Substitutions in a nanobody against a CBS domain-containing protein

The target is a CBS domain-containing protein from Methanosarcinales: MPENYSDIFIRDIMTQDVIAVHEDDPVEHIFELFDKYHFNTYPVVNNEGKLTGIIDQDIMLEIIMFHRIPCTKHTHMAAVRSLGESAREIMIPHPVTISPDENLHDAADMMLKHHINRVCVVENDKLVGIISKKNIISEVYKRKEVE

The starting nanobody, numbered sequentially along its chain, is: QVQLVESGGGLVQAGGSLRLSCAASGNIPKNYRRGWYRQTPGSQRELVATINYIEGIPAGNTNYVDSVKGRFTISGDNAKNTVYLQMSSLKPEDTAVYYCNLFLAVVRGGPVENYWGQGTQVTVSS

Computed backbone of the complex, before any changes:
Amino acid sequence: MPENYSDIFIRDIMTQDVIAVHEDDPVEHIFELFDKYHFNTYPVVNNEGKLTGIIDQDIMLEIIMFHRIPCTKHTHMAAVRSLGESAREIMIPHPVTISPDENLHDAADMMLKHHINRVCVVENDKLVGIISKKNIISEVYKRKEVE
Amino acid sequence: QVQLVESGGGLVQAGGSLRLSCAASGNIPKNYRRGWYRQTPGSQRELVATINYIEGIPAGNTNYVDSVKGRFTISGDNAKNTVYLQMSSLKPEDTAVYYCNLFLAVVRGGPVENYWGQGTQVTVSS
């Protein structure tokens, strides 16, 4: 029988321990997050916990390519640091989001439609989690194992 | 829960120096931002300086508002869970209530947690 995914809510399967970036954080901190952890995106929030944007690896590569150092003795990381840019200035504002009250199918459809791997979960304008393709695939696999 | 206690404010003449301290207590995760903000009556709190931590270690550059660059320095002492704001070459326009801040950059099943101290007055006479 087909699995009914309309009763699997995002709040029940989402990642709740989410490393976020403050919108005033310097770009160097964001590079260190991408170096330290294997995530390909980070949500950006303000002091009230409102989601204000998202930063992905593509944005970081674009920064590197735009600010590449000419043939000199300085590294490209030193050049990036000297620009003094913050997360607010480089982020994608108004990212696609989903509610924790939506279901697994809604999340999967959004990821496929928008060609994204992770979607920020927002409740009352506040970041409360993140849902990924891995979360969905793992949940479906776990349910087949039990059945 | 996290609690923050500021100290070191006071009255100082223009050109003088002060060192603010902010001790943090409670259960602090490894990824967080410490900062100083200031506020004058009738205005919103504005960022002065921040320092980020990844895995309990200072990460990235410290960040300053342009008006204090070269005069103020933020630093940390992890053994005491304390951050400092060394303020030098103080100007009358630096007069404000200074608040320390701890921002937990981790969502743990709820909204992002943001903690503030009670504030310490800095007054710079001309």

All structures and binding effects here are inferred by computation, not measured.

Predicted binding to the target under p.Glu55Asp and p.Asn114Val is improved. In the binder's CDR2, Glu55 lies against target Lys36 and Tyr37; the shorter Asp keeps a hydrogen bond to Tyr37 and forms a salt bridge with Lys36, perhaps because its charge is better placed. In CDR3, Val114 replaces hydrogen bonding to target Asn47 with packing. Either substitution could account for the gain, and both enter the reference, the best design so far.

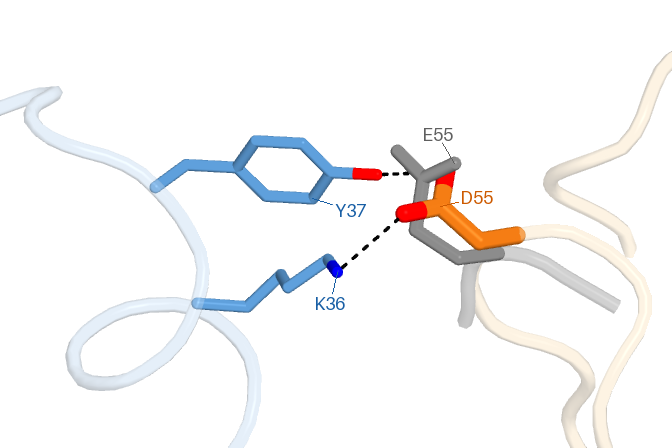
The p.Glu55Asp substitution, with the old side chain gray, the new one orange, and target Lys36 and Tyr37 blue. In every panel, a dashed line is a polar contact in that particular model; the discussion ignores those that don't recur across predictions.

Incorporating p.Val106Leu and p.Val107Tyr is expected to reduce affinity sharply. In CDR3, Val106 only grazes the target, whereas Val107 pairs its backbone with a target strand and rests against target Val18, Leu127 and Val128. Tyrosine may be too large there, though the variant cannot be placed reliably on the target. Neither substitution is kept.

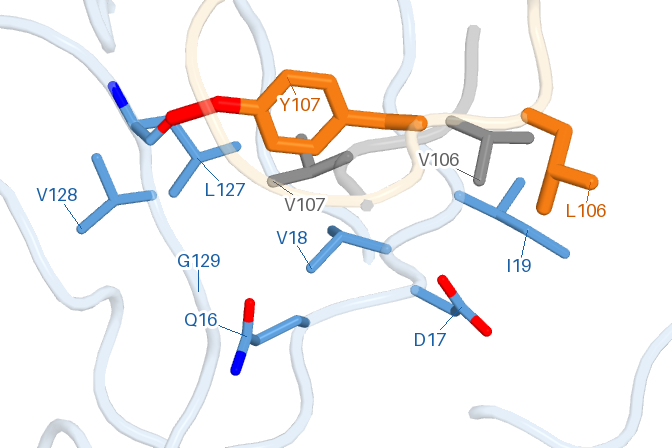
Substitutions p.Val106Leu and p.Val107Tyr near target Asp17, Val18, Leu127 and Val128.

The variant with p.Arg34Met and p.Val106Ile is modelled to bind more strongly than the reference. Position 34, in CDR1, has no lasting contact with the target as either residue, and Ile106, like valine, only brushes target Asp17 and Val18. These contacts do not explain the improvement. Both substitutions are carried forward.

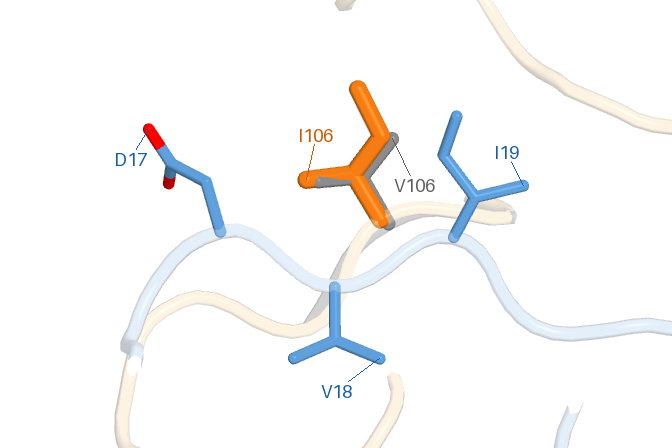
The p.Val106Ile substitution beside target Asp17, Val18 and Ile19.

With p.Ala105Ser applied, computed binding is roughly maintained. This CDR3 residue forms a backbone hydrogen bond with the backbone of target Ala20 before and after. Such a bond needs no particular side chain, and the small added hydroxyl appears to be tolerated without benefit. The reference keeps Ala105.

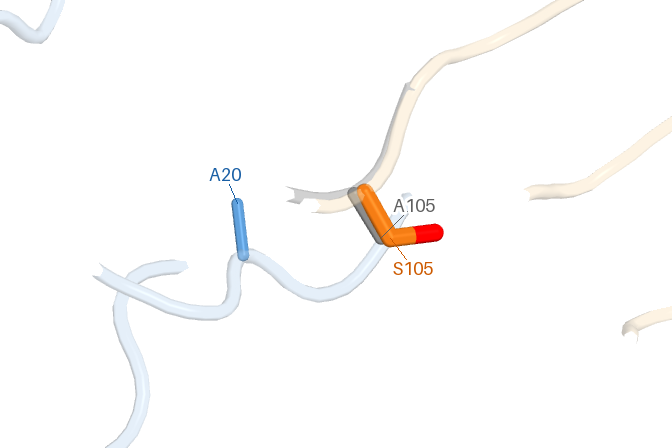
The p.Ala105Ser substitution beside target Ala20.

Relative to the reference, the design with p.Asn52Glu and p.Gly110Tyr is predicted to bind far worse. Asn52 in CDR2 hydrogen-bonds to target Asp25 and leans on target His29, so glutamate would bring like charges together. Gly110 in CDR3 skims target Leu127 and Val128, where tyrosine might crowd or stiffen the loop. No dependable bound structure emerges to distinguish these explanations, and both substitutions are dropped.

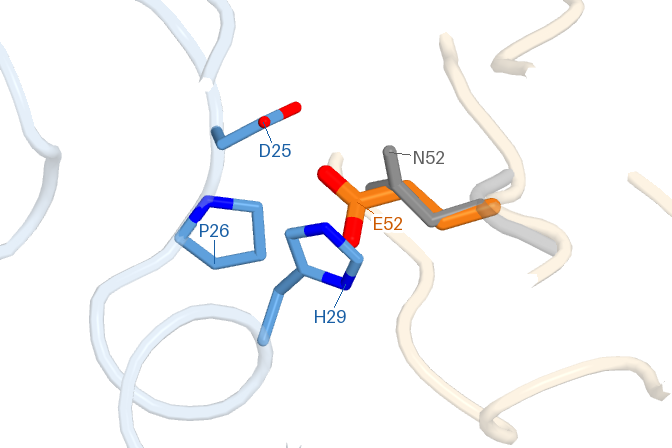
The p.Asn52Glu substitution, laid onto the earlier design's pose, with target Asp25, Pro26 and His29.

Modelled binding under p.Asp55Glu and p.Val114Thr is impaired. Restoring Glu55 preserves the hydrogen bond to target Tyr37 but gives up the salt bridge with target Lys36. Thr114 still packs against target Asn47 and adds a hydrogen bond to its backbone, while binder Phe103 loses touch with target Val21. The missing salt bridge is a plausible cause, although the paired change prevents a firm assignment. Asp55 and Val114 stay.

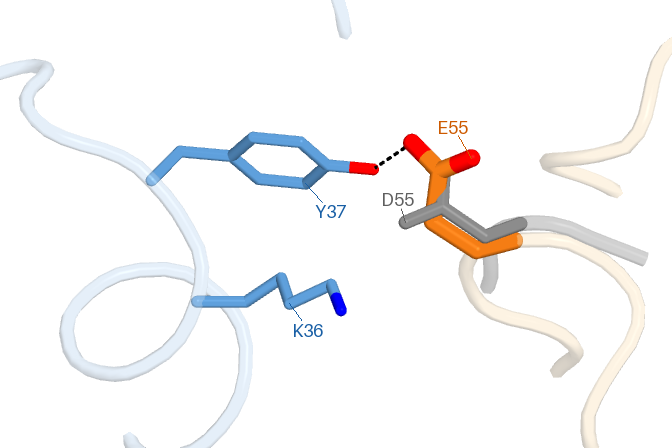
The p.Asp55Glu substitution with target Lys36 and Tyr37.

Introducing p.Ala105Ile and p.Val114His is predicted to lower affinity greatly. A branched side chain at 105 might obstruct the close backbone approach to target Ala20, and histidine might fit poorly where Val114 meets target Asn47. Both ideas rest on the old contacts, since the new binding arrangement is uncertain. The reference is unchanged.

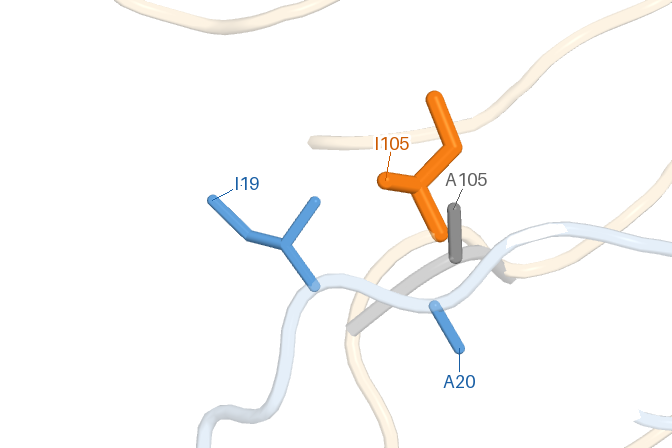
The p.Ala105Ile substitution next to target Ile19 and Ala20.

The variant carrying p.Ala105Trp and p.Gly110Trp is computed to bind much less strongly than the reference. Very small CDR3 residues, lying by target Ala20 and by target Leu127 and Val128 respectively, give way to bulky indole rings. The loop may then be unable to lie close along the target's strands. No convincing complex is obtained, and the design is set aside.

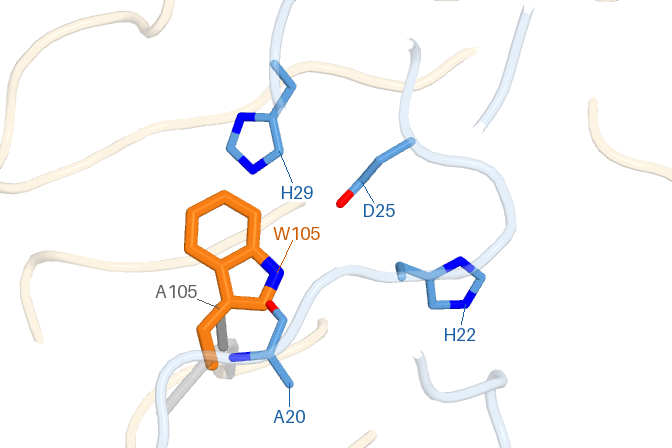
The p.Ala105Trp substitution with target Ala20, His22, Asp25 and His29.

With p.Val107Tyr applied alone, expected binding is severely reduced. Valine fits against target Val18, Leu127 and Val128 while bonding to the Val18 backbone; with tyrosine, the binder has no well-defined placement. This substitution is thus damaging without p.Val106Leu, which suggests a hydrophobic site with room for a compact side chain but not a phenol ring. Val107 is retained.

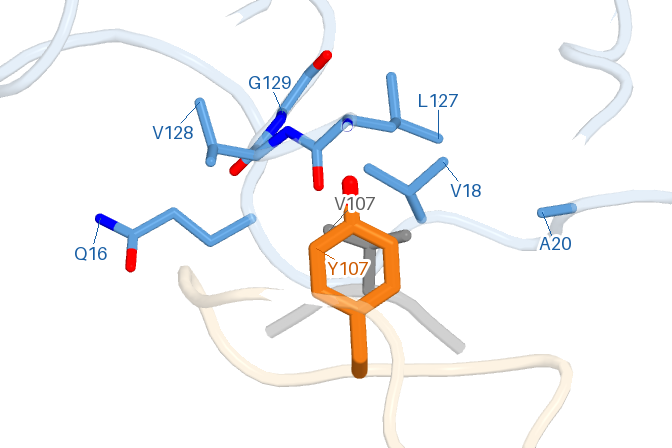
The p.Val107Tyr substitution among target Val18, Ala20, Leu127 and Val128.

Compared with the reference, the design with p.Asn31Ser and p.Phe103Tyr is expected to bind far worse. Asn31 in CDR1 hydrogen-bonds to target Tyr37, which serine may be too short to reach. Phe103 in CDR3 sits against target Val21, His22 and Val45, where an added hydroxyl could clash or be buried without a partner. The new contacts cannot be assigned with confidence, and neither substitution is adopted.

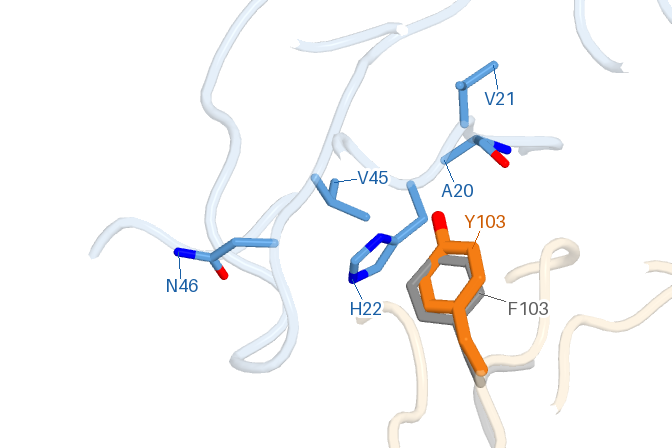
The p.Phe103Tyr substitution near target Val21, His22 and Val45.

Computed binding under p.Phe103Asn and p.Ala105Leu is heavily impaired. Small, polar asparagine lacks the ring that covers target Val21, His22 and Val45, and leucine again adds bulk beside the backbone bond to target Ala20. Either could be responsible, and the modelled complex is too uncertain to say which. The reference stands.

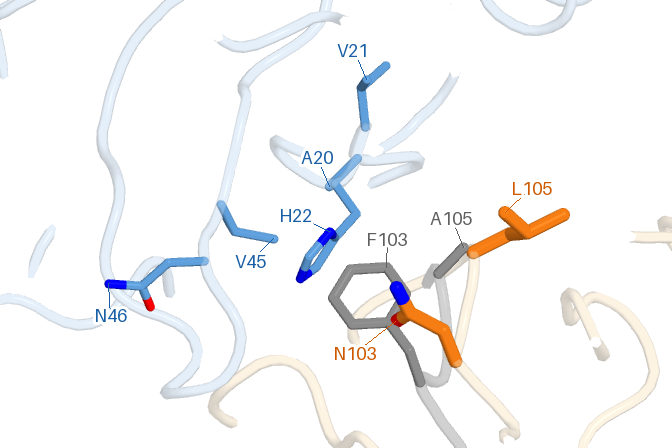
Substitutions p.Phe103Asn and p.Ala105Leu with target Ala20, Val21, His22 and Val45.

Incorporating p.Ile54Ser and p.Ala59His into CDR2 reduces predicted affinity. Ile54 nestles among target His29, Glu32, Leu33, Lys36 and Tyr37, a largely helical surface, whereas serine offers only a hydrogen bond to Lys36. Binder Asn31 and Asp55 also lose their bonds to target Tyr37, although binder Asn101 gains one to target Asn47. His59 loses alanine's faint contact with target Glu32. Lost packing at 54 seems the likelier cause, but it is not isolated. Both substitutions are discarded.

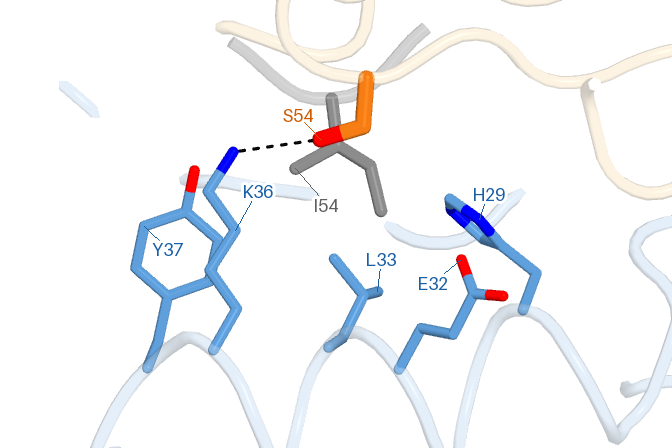
The p.Ile54Ser substitution amid target His29, Glu32, Leu33, Lys36 and Tyr37.

The variant with p.Met34Trp and p.Ile106Gly is predicted to bind less strongly than the reference. Position 34 still makes no stable contact, and Gly106 keeps only a glancing one with target Val18. Nearby, binder Val107 stops packing against target Leu127 and Val128, and new contacts with target Ala20 and Asn47 apparently do not compensate. Glycine may loosen an extended backbone that β-branched residues favor, or tryptophan may act indirectly. Met34 and Ile106 remain.

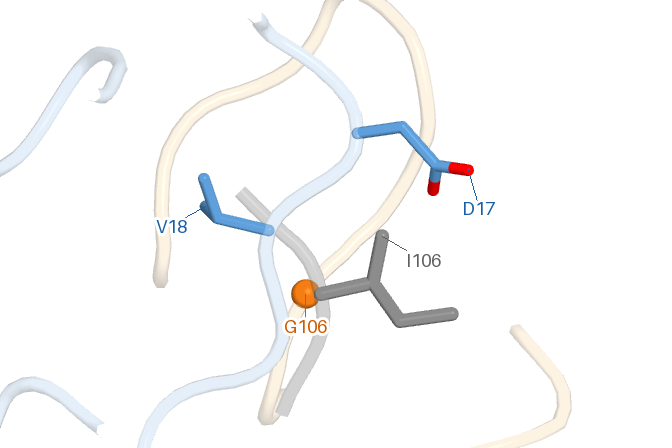
The p.Ile106Gly substitution beside target Asp17 and Val18.

With p.Asn52Leu and p.Ile54His applied, modelled binding is greatly reduced. Leu52 still rests on target His29 but cannot replace the hydrogen bond to target Asp25. His54 merely brushes that same histidine, giving up isoleucine's broad contact with the helix. The binder's hydrogen bonds to target Tyr37 disappear too, suggesting that this whole side of the interface loosens. Neither substitution is kept.

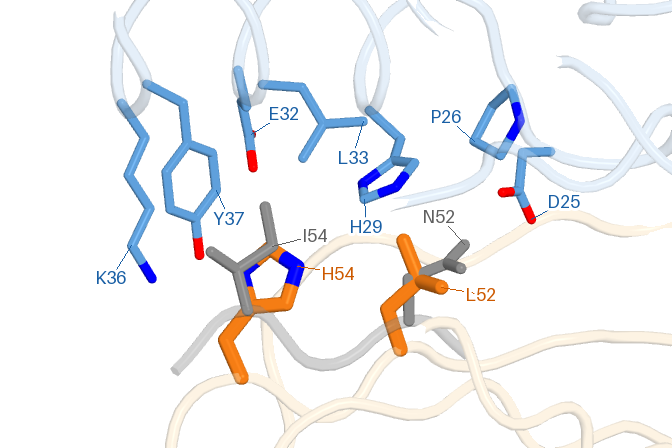
Substitutions p.Asn52Leu and p.Ile54His with target Asp25, His29, Leu33, Lys36 and Tyr37.

Relative to the reference, p.Pro29Thr is predicted to bind better. Neither residue at this CDR1 position holds a contact with the target. Elsewhere, binder Arg108 gains a salt bridge with target Asp17, and binder Val112 packs against target Gly49. Removing proline's backbone constraint may let the binder settle differently, but no direct contact explains the gain. The substitution is carried forward.

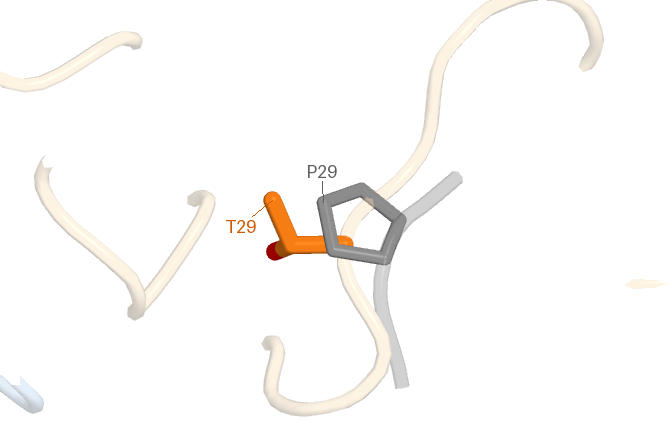
The p.Pro29Thr substitution, with no target residue close enough to be drawn.

The best design overall combines p.Pro29Thr, p.Arg34Met, p.Glu55Asp, p.Val106Ile and p.Asn114Val, and is predicted to bind far better than the starting nanobody. Its sequence is: QVQLVESGGGLVQAGGSLRLSCAASGNITKNYRMGWYRQTPGSQRELVATINYIDGIPAGNTNYVDSVKGRFTISGDNAKNTVYLQMSSLKPEDTAVYYCNLFLAIVRGGPVEVYWGQGTQVTVSS

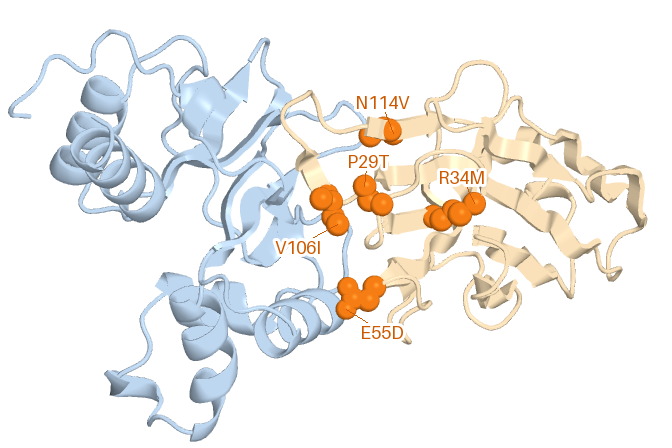
The final complex, with the target pale blue, the binder pale orange, and side chains that differ from the start as orange spheres.

The predictions favor a binder whose CDR3 runs closely along the target's strands, with the backbones of Ala105, Val107, Arg108 and Val112 bonding to those of target Ala20, Val18, Asp17, Gln16 and Leu127. They favor a small residue at binder position 105, compact hydrophobic valine at 107, and phenylalanine at 103 over target Val21, His22 and Val45. Binder Arg108 pairs with target Asp17, while the β-branched Ile106 and Val114 belong to favored pairs of substitutions.

On the helical side, the predictions favor hydrophobic Ile54 surrounded by short polar binder residues: neutral Asn52 for target Asp25, Asn31 for target Tyr37, and acidic Asp55 for target Lys36. Away from the interface, threonine is preferred to proline at binder position 29.

The clearest thing to avoid in the binder is tyrosine at 107. With less certainty, because these changes come only in pairs, the predictions also disfavor bulk at 105 or 110, glycine at 106, more polar replacements for Ile54 or Phe103, and an acidic or nonpolar residue at 52.